Single-residue changes in a nanobody against a Sebaldella CTA2 subfamily 1 protein

Target, the CTA2 subfamily 1 protein: MLENIKSKKITGKKIRTNNNKIDEIISLWKEVPTLGLSGDIYAVYYNYESDFNGDFDFLIGSENSALKDFADIKEGKYMIWTADSQDAVGSAWQKIWNTELDRAYESDFEVYSQDGSIKIFIGIK

Starting nanobody (VHH): QVQLQESGGGLVQAGGSLRLSCAASGSSFSPLSMGWYRQAPGKQREFVAISHQEDTDYAGSVKGRFTISRDNAKNTVYLQMNSLEPEDTAVYYCNVLVNARNYWGQGTQVTVSA

Structure prediction before any mutation:
Amino acid sequence: MLENIKSKKITGKKIRTNNNKIDEIISLWKEVPTLGLSGDIYAVYYNYESDFNGDFDFLIGSENSALKDFADIKEGKYMIWTADSQDAVGSAWQKIWNTELDRAYESDFEVYSQDGSIKIFIGIK
Amino acid sequence: QVQLQESGGGLVQAGGSLRLSCAASGSSFSPLSMGWYRQAPGKQREFVAISHQEDTDYAGSVKGRFTISRDNAKNTVYLQMNSLEPEDTAVYYCNVLVNARNYWGQGTQVTVSA
């Protein structure tokens, strides 16, 4: 599903990583209980070195946290996938990687909503 | 709303084993992560183990000795603790992240005697 998304700033905790270092991504998730986040949780992939094969910044945060790190979700077009459950997020990413998309590689993000919905937003040129 | 109940703590001699359980109750339930943290007297609460989606991670001090597992049918997470050492003595807390909310248990005391 394609939508236009307005720009948004997410504050949280950031690491620099890549798709071959999944343990670093999991390690950031282990810190989330202590971050004091409220409302929807965002996981943001941004500041890409190149494409999904390169390094990027990864931040977990919320819209109004007091944390110092931030990610700017860029205004633009996004292709949206819905994950039916937490267990389906990995398979949703596999579908994304196997889909021919004109990806912008500016900001991509996951939203874990308080109503239980999970969505993955992929920026498109 | 989610409520958490830890069990399985107690006193054990060094080299022994314990299995902690954390049962979650509440409405429809599919957690993003379930984990274990611990706090020794006079220290900050520290990470022990996490199950995030289908991946797991452990603090370096417990890797190879502790195993986290989940039983989704029972909404329960377990921590199997083997080869216990006196420095493992702490209150162990369960944490569950679900629907963008963190839930903490009340804690269960683990005491490892020399």

The site included helical target residues I26, W29, K30, P33 and Q86, strand residues I41 and Y112, and loop residue Q114. Numbering is sequential along each chain and follows no antibody scheme. All structures and outcomes were computed predictions, and none was tested experimentally. Each design was made from, and compared with, the best one so far, called the template.

The first change was P31→I in the binder's CDR1, where proline only grazed target Q86. With this change, the template was predicted to be the far better binder. The design had no reliable pose. So small a contact could not explain the loss, which may have reflected the loop's shape.

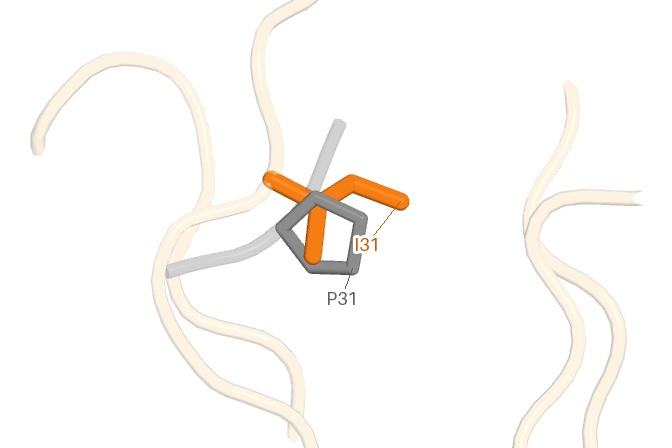
P31→I, with the old side chain gray and the new one orange; target residues, blue in close-ups, were too distant to draw. Each close-up shows one of several predicted models, with close polar atoms joined by dashes; the description keeps to bonds found in a majority of the models.

In CDR2, Q53→M replaced a glutamine that rested against target V89. The modelled hold on the target stayed about as it was, and the template was retained. Methionine lay against target Q86 instead, apparently trading one contact for another of similar worth.

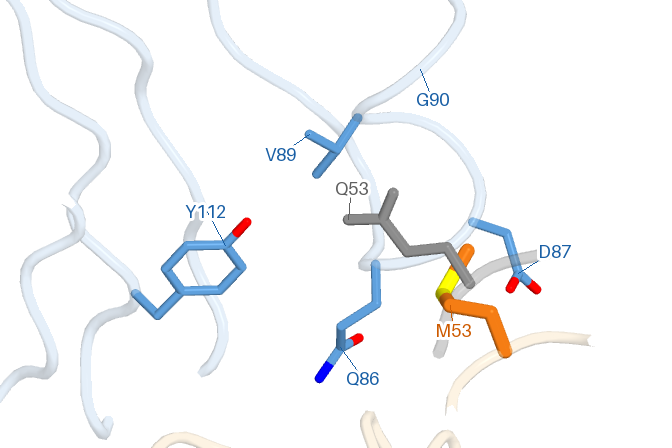
Q53→M with target Q86, D87, V89, G90 and Y112.

D55→T, also in CDR2, removed an aspartate that touched target I26. It was expected to leave binding essentially unchanged and was not adopted. Threonine kept the same contact, suggesting that the negative charge contributed little in this pose.

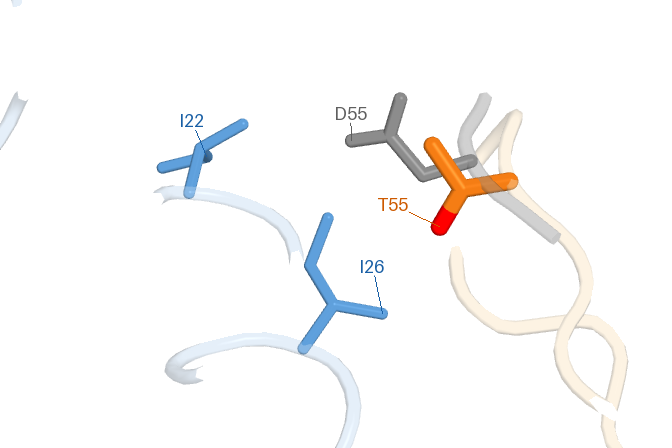
D55→T with target I22 and I26.

L32→R put a positive charge in place of a CDR1 leucine that sat against target W29, Q86 and Y112. This was a large predicted loss for binding. The design could not be placed with confidence, perhaps because a long, charged side chain was costly to bury beside two aromatic rings.

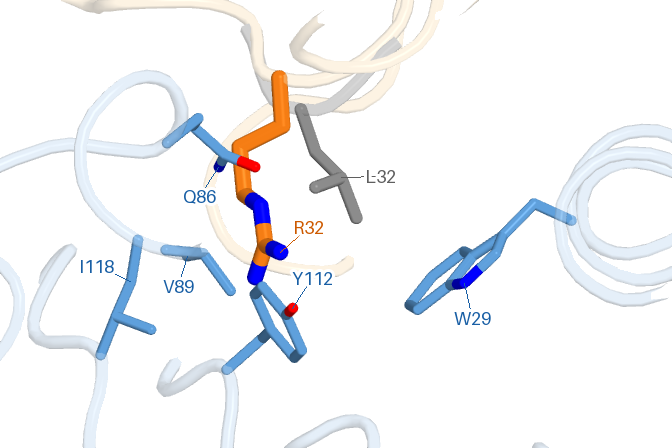
L32→R laid onto the template's pose, with target W29, Q86, V89, Y112 and I118.

L32→E introduced the opposite charge at the same leucine. The template was again predicted to bind far better, and no dependable pose emerged. The failure of both charges suggested that this largely nonpolar patch disfavored buried charge of either sign.

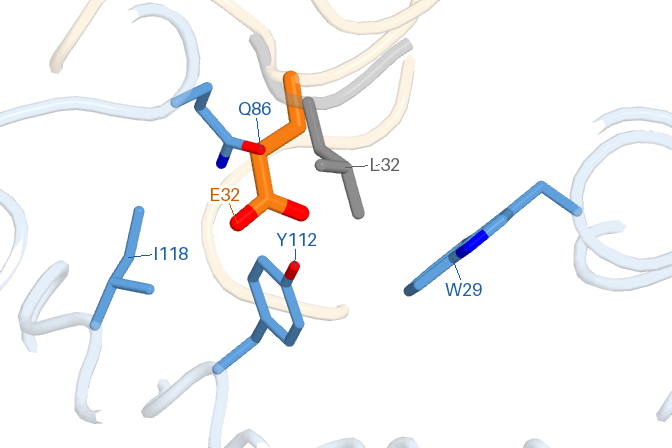
L32→E laid onto the template's pose, with target W29, Q86, Y112 and I118.

P31→L exchanged the CDR1 proline bordering target Q86 for leucine. It left the computed hold much looser, with the pose unresolved. Like isoleucine, leucine lacks the ring that restricts proline's backbone, so the loop may have lost a useful constraint.

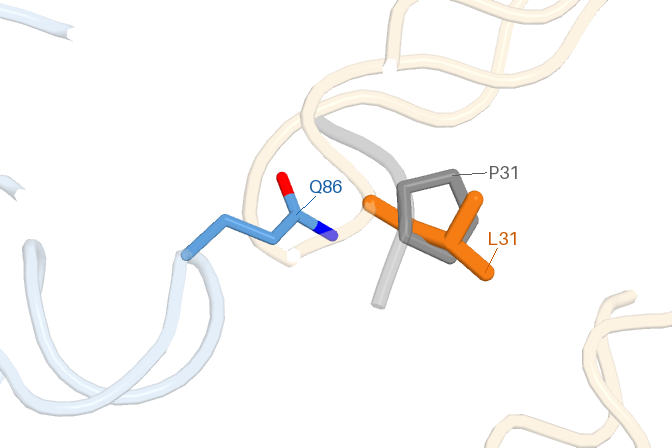
P31→L with target Q86.

I50→T placed a smaller, polar residue in CDR2, where isoleucine lay against target K30. The change was expected to weaken binding. Threonine still touched that lysine, but the pose shifted. Binder F29 and H52 gained contacts with target S85 and K30, respectively, and binder N99 hydrogen-bonded to the backbone of target Q86. Meanwhile binder L32 left target W29 and Y112, and binder Y37 lost its hydrogen bond to the backbone of target K30. Poorer nonpolar cover for the lysine's carbon chain was a plausible cause.

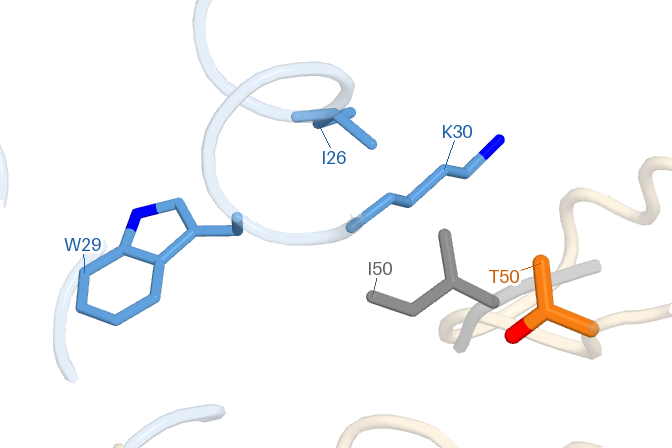
I50→T with target I26, W29 and K30.

In CDR3, N95→Q lengthened an asparagine that contacted target P33. This was a predicted loss for binding, and the resulting pose was uncertain. Because the amide was preserved, the extra methylene probably fitted poorly beside the proline.

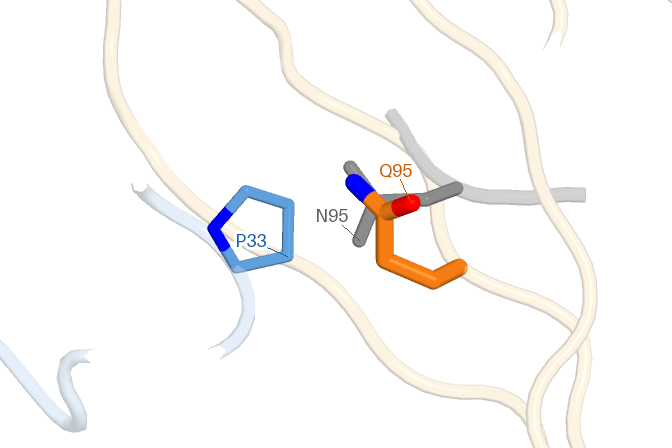
N95→Q with target P33.

L97→F brought an aromatic ring to CDR3, where leucine met target W29 and I41. The template remained the better predicted binder by a wide margin. No trustworthy pose was obtained, possibly because the rigid ring needed more room than the site offered.

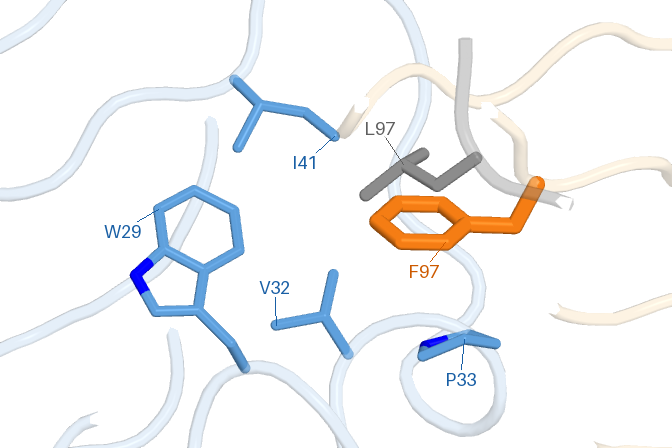
L97→F with target W29, V32, P33 and I41.

P31→D substituted a short, acidic residue for the proline that brushed target Q86. The modelled hold became much looser, with no well-defined pose. Nonpolar and charged replacements had now fared alike, pointing to a structural role for proline itself.

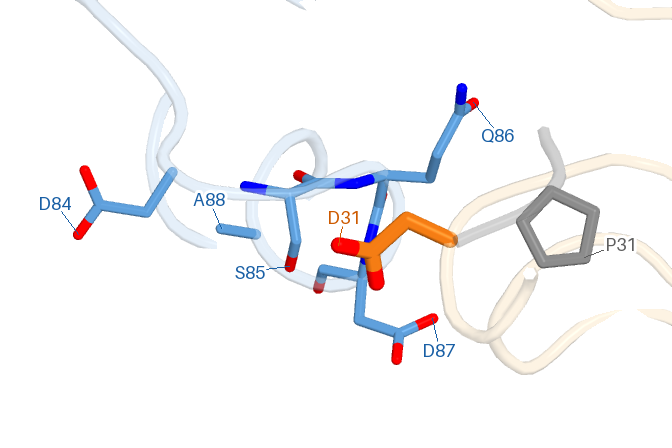
P31→D laid onto the template's pose, with target D84, S85, Q86, D87 and A88.

I50→W greatly enlarged the CDR2 residue adjoining target K30. It was expected to weaken binding severely, and its contacts could not be assigned reliably. Together with the threonine result, this suggested a need for a medium-sized nonpolar side chain.

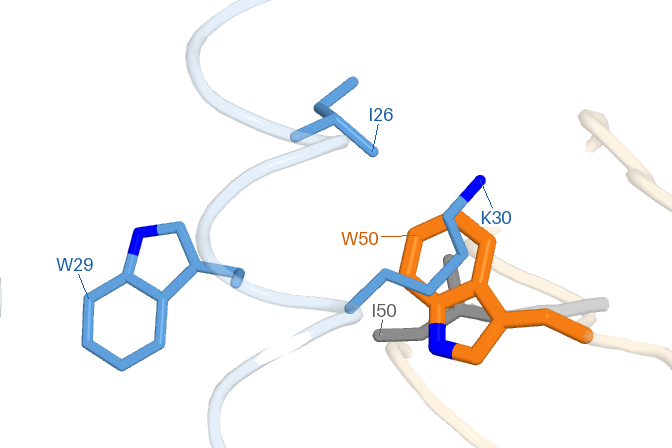
I50→W with target I26, W29 and K30.

N102→S shortened a CDR3 residue that leaned on target P33. This was a large predicted gain for binding, and the design became the template. Serine only skimmed the proline, and the pose shifted. Binder D55 formed a salt bridge with target K30, binder H52 also reached that lysine, and binder F29 met target S85. Binder L32 lost target Y112, while framework residues Y37 and F47 lost their hydrogen bond and contact, respectively, with target K30. The smaller residue may have let the binder settle more favorably. Several of these rearrangements had also accompanied I50→T, but the new salt bridge had not, making it a plausible contributor.

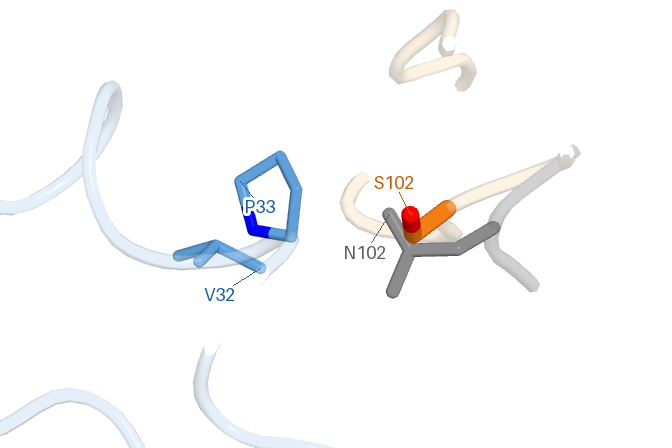
N102→S with target V32 and P33.

On the new template, H52→F replaced a CDR2 histidine that touched target I26, W29 and K30. The design was predicted to outperform the template and succeeded it. Phenylalanine kept the same neighbors, although a backbone hydrogen bond between binder N99 and target Q86 disappeared. Its less polar ring probably better suited a surface of isoleucine, tryptophan and the carbon chain of lysine.

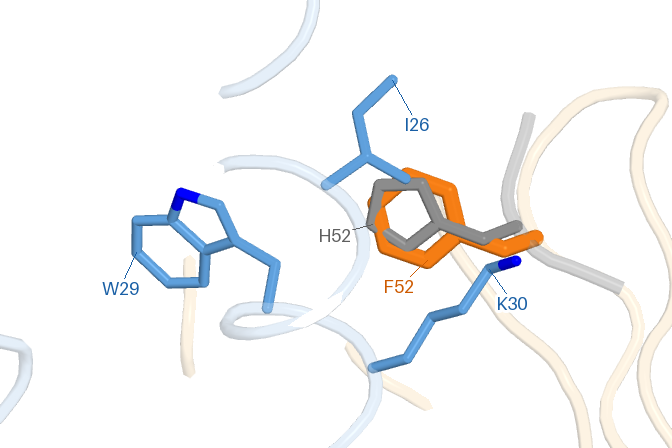
H52→F with target I26, W29 and K30.

L32→T altered the CDR1 leucine, which by now contacted only target Q86. It left the predicted hold tighter and was carried forward. Threonine kept that contact and hydrogen-bonded to target Q86 and D87. Binder Q53 also gained a hydrogen bond to target D87, and binder N99 gained one to the backbone of target G116. With this position now off the target's aromatic rings, a small, neutral hydroxyl side chain likely suited its polar surroundings. The charged replacements had been tried only before the pose shifted.

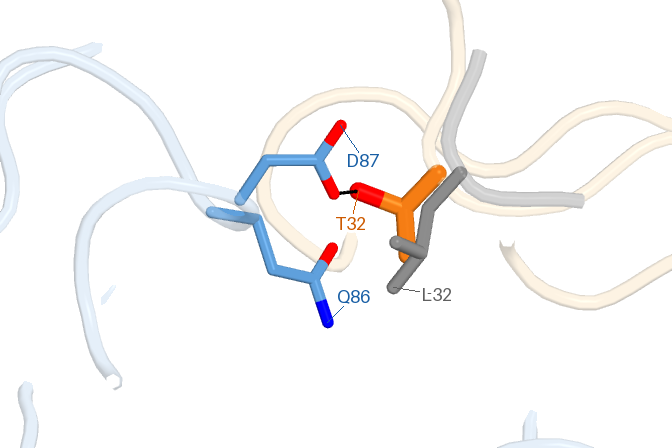
L32→T with target Q86 and D87.

D55→N neutralized the CDR2 aspartate that formed a salt bridge with target K30. Binding was expected to stay about the same, so the template kept aspartate. Asparagine touched target I26 and K30 and hydrogen-bonded to the lysine. These contacts may have compensated, and the result argued against the salt bridge alone explaining the gain from N102→S.

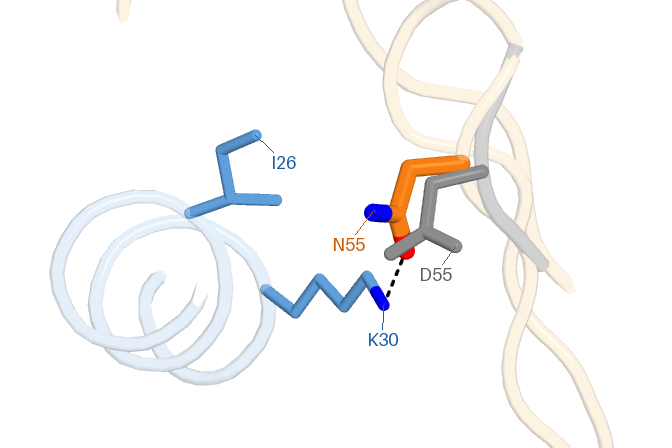
D55→N with target I26 and K30.

A100→R replaced a CDR3 alanine that nestled against target W29, I41 and Y112 and made a backbone hydrogen bond with target Q86. This was a heavy predicted loss for binding, and the template stood. No credible pose was found, probably because arginine was too large and too polar for this hydrophobic patch.

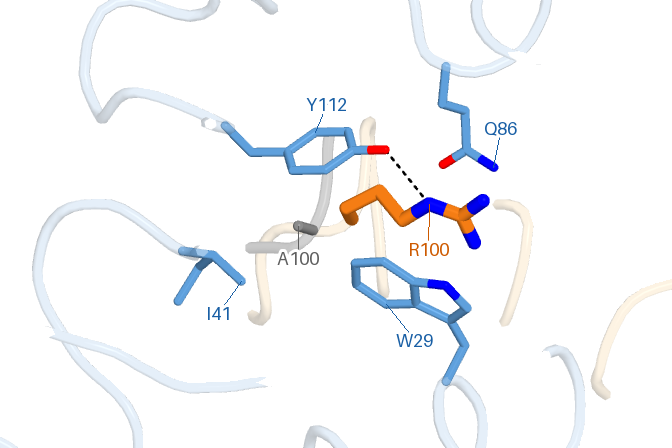
A100→R with target W29, I41, Q86 and Y112.

The best design overall combined N102→S, H52→F and L32→T. It had a confidently modelled interface and was predicted to bind far better than the starting nanobody.

Final nanobody: QVQLQESGGGLVQAGGSLRLSCAASGSSFSPTSMGWYRQAPGKQREFVAISFQEDTDYAGSVKGRFTISRDNAKNTVYLQMNSLEPEDTAVYYCNVLVNARSYWGQGTQVTVSA

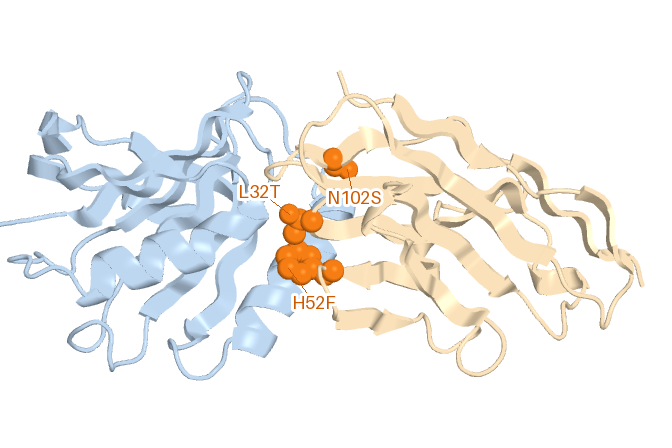
The final complex, with the target pale blue, the binder pale orange and side chains differing from the start as orange spheres.

Taken together, the predictions favored nonpolar cover for the target helix bearing I26, W29 and K30, supplied by a phenyl ring at binder position 52 and a medium-sized aliphatic residue at 50. Binder D55 and D57 paired with the charge of target K30, although a neutral amide served about as well at 55. Around target V32 and P33, the favored arrangement kept binder Y37, N95, L97 and W104 in contact, with a small serine at 102. Binder A100 occupied the patch formed by target W29, I41 and Y112.

Elsewhere, the predictions favored hydrogen-bonding side chains. Binder T32 and Q53 engaged the region of target Q86 and D87, while binder N99 and R101, neither of which was varied, bonded to the target backbone. The predictions argued against replacing binder P31, adding bulk at 50, 95, 97 or 100, putting a small polar residue at 50, and placing charged side chains against target W29 and Y112.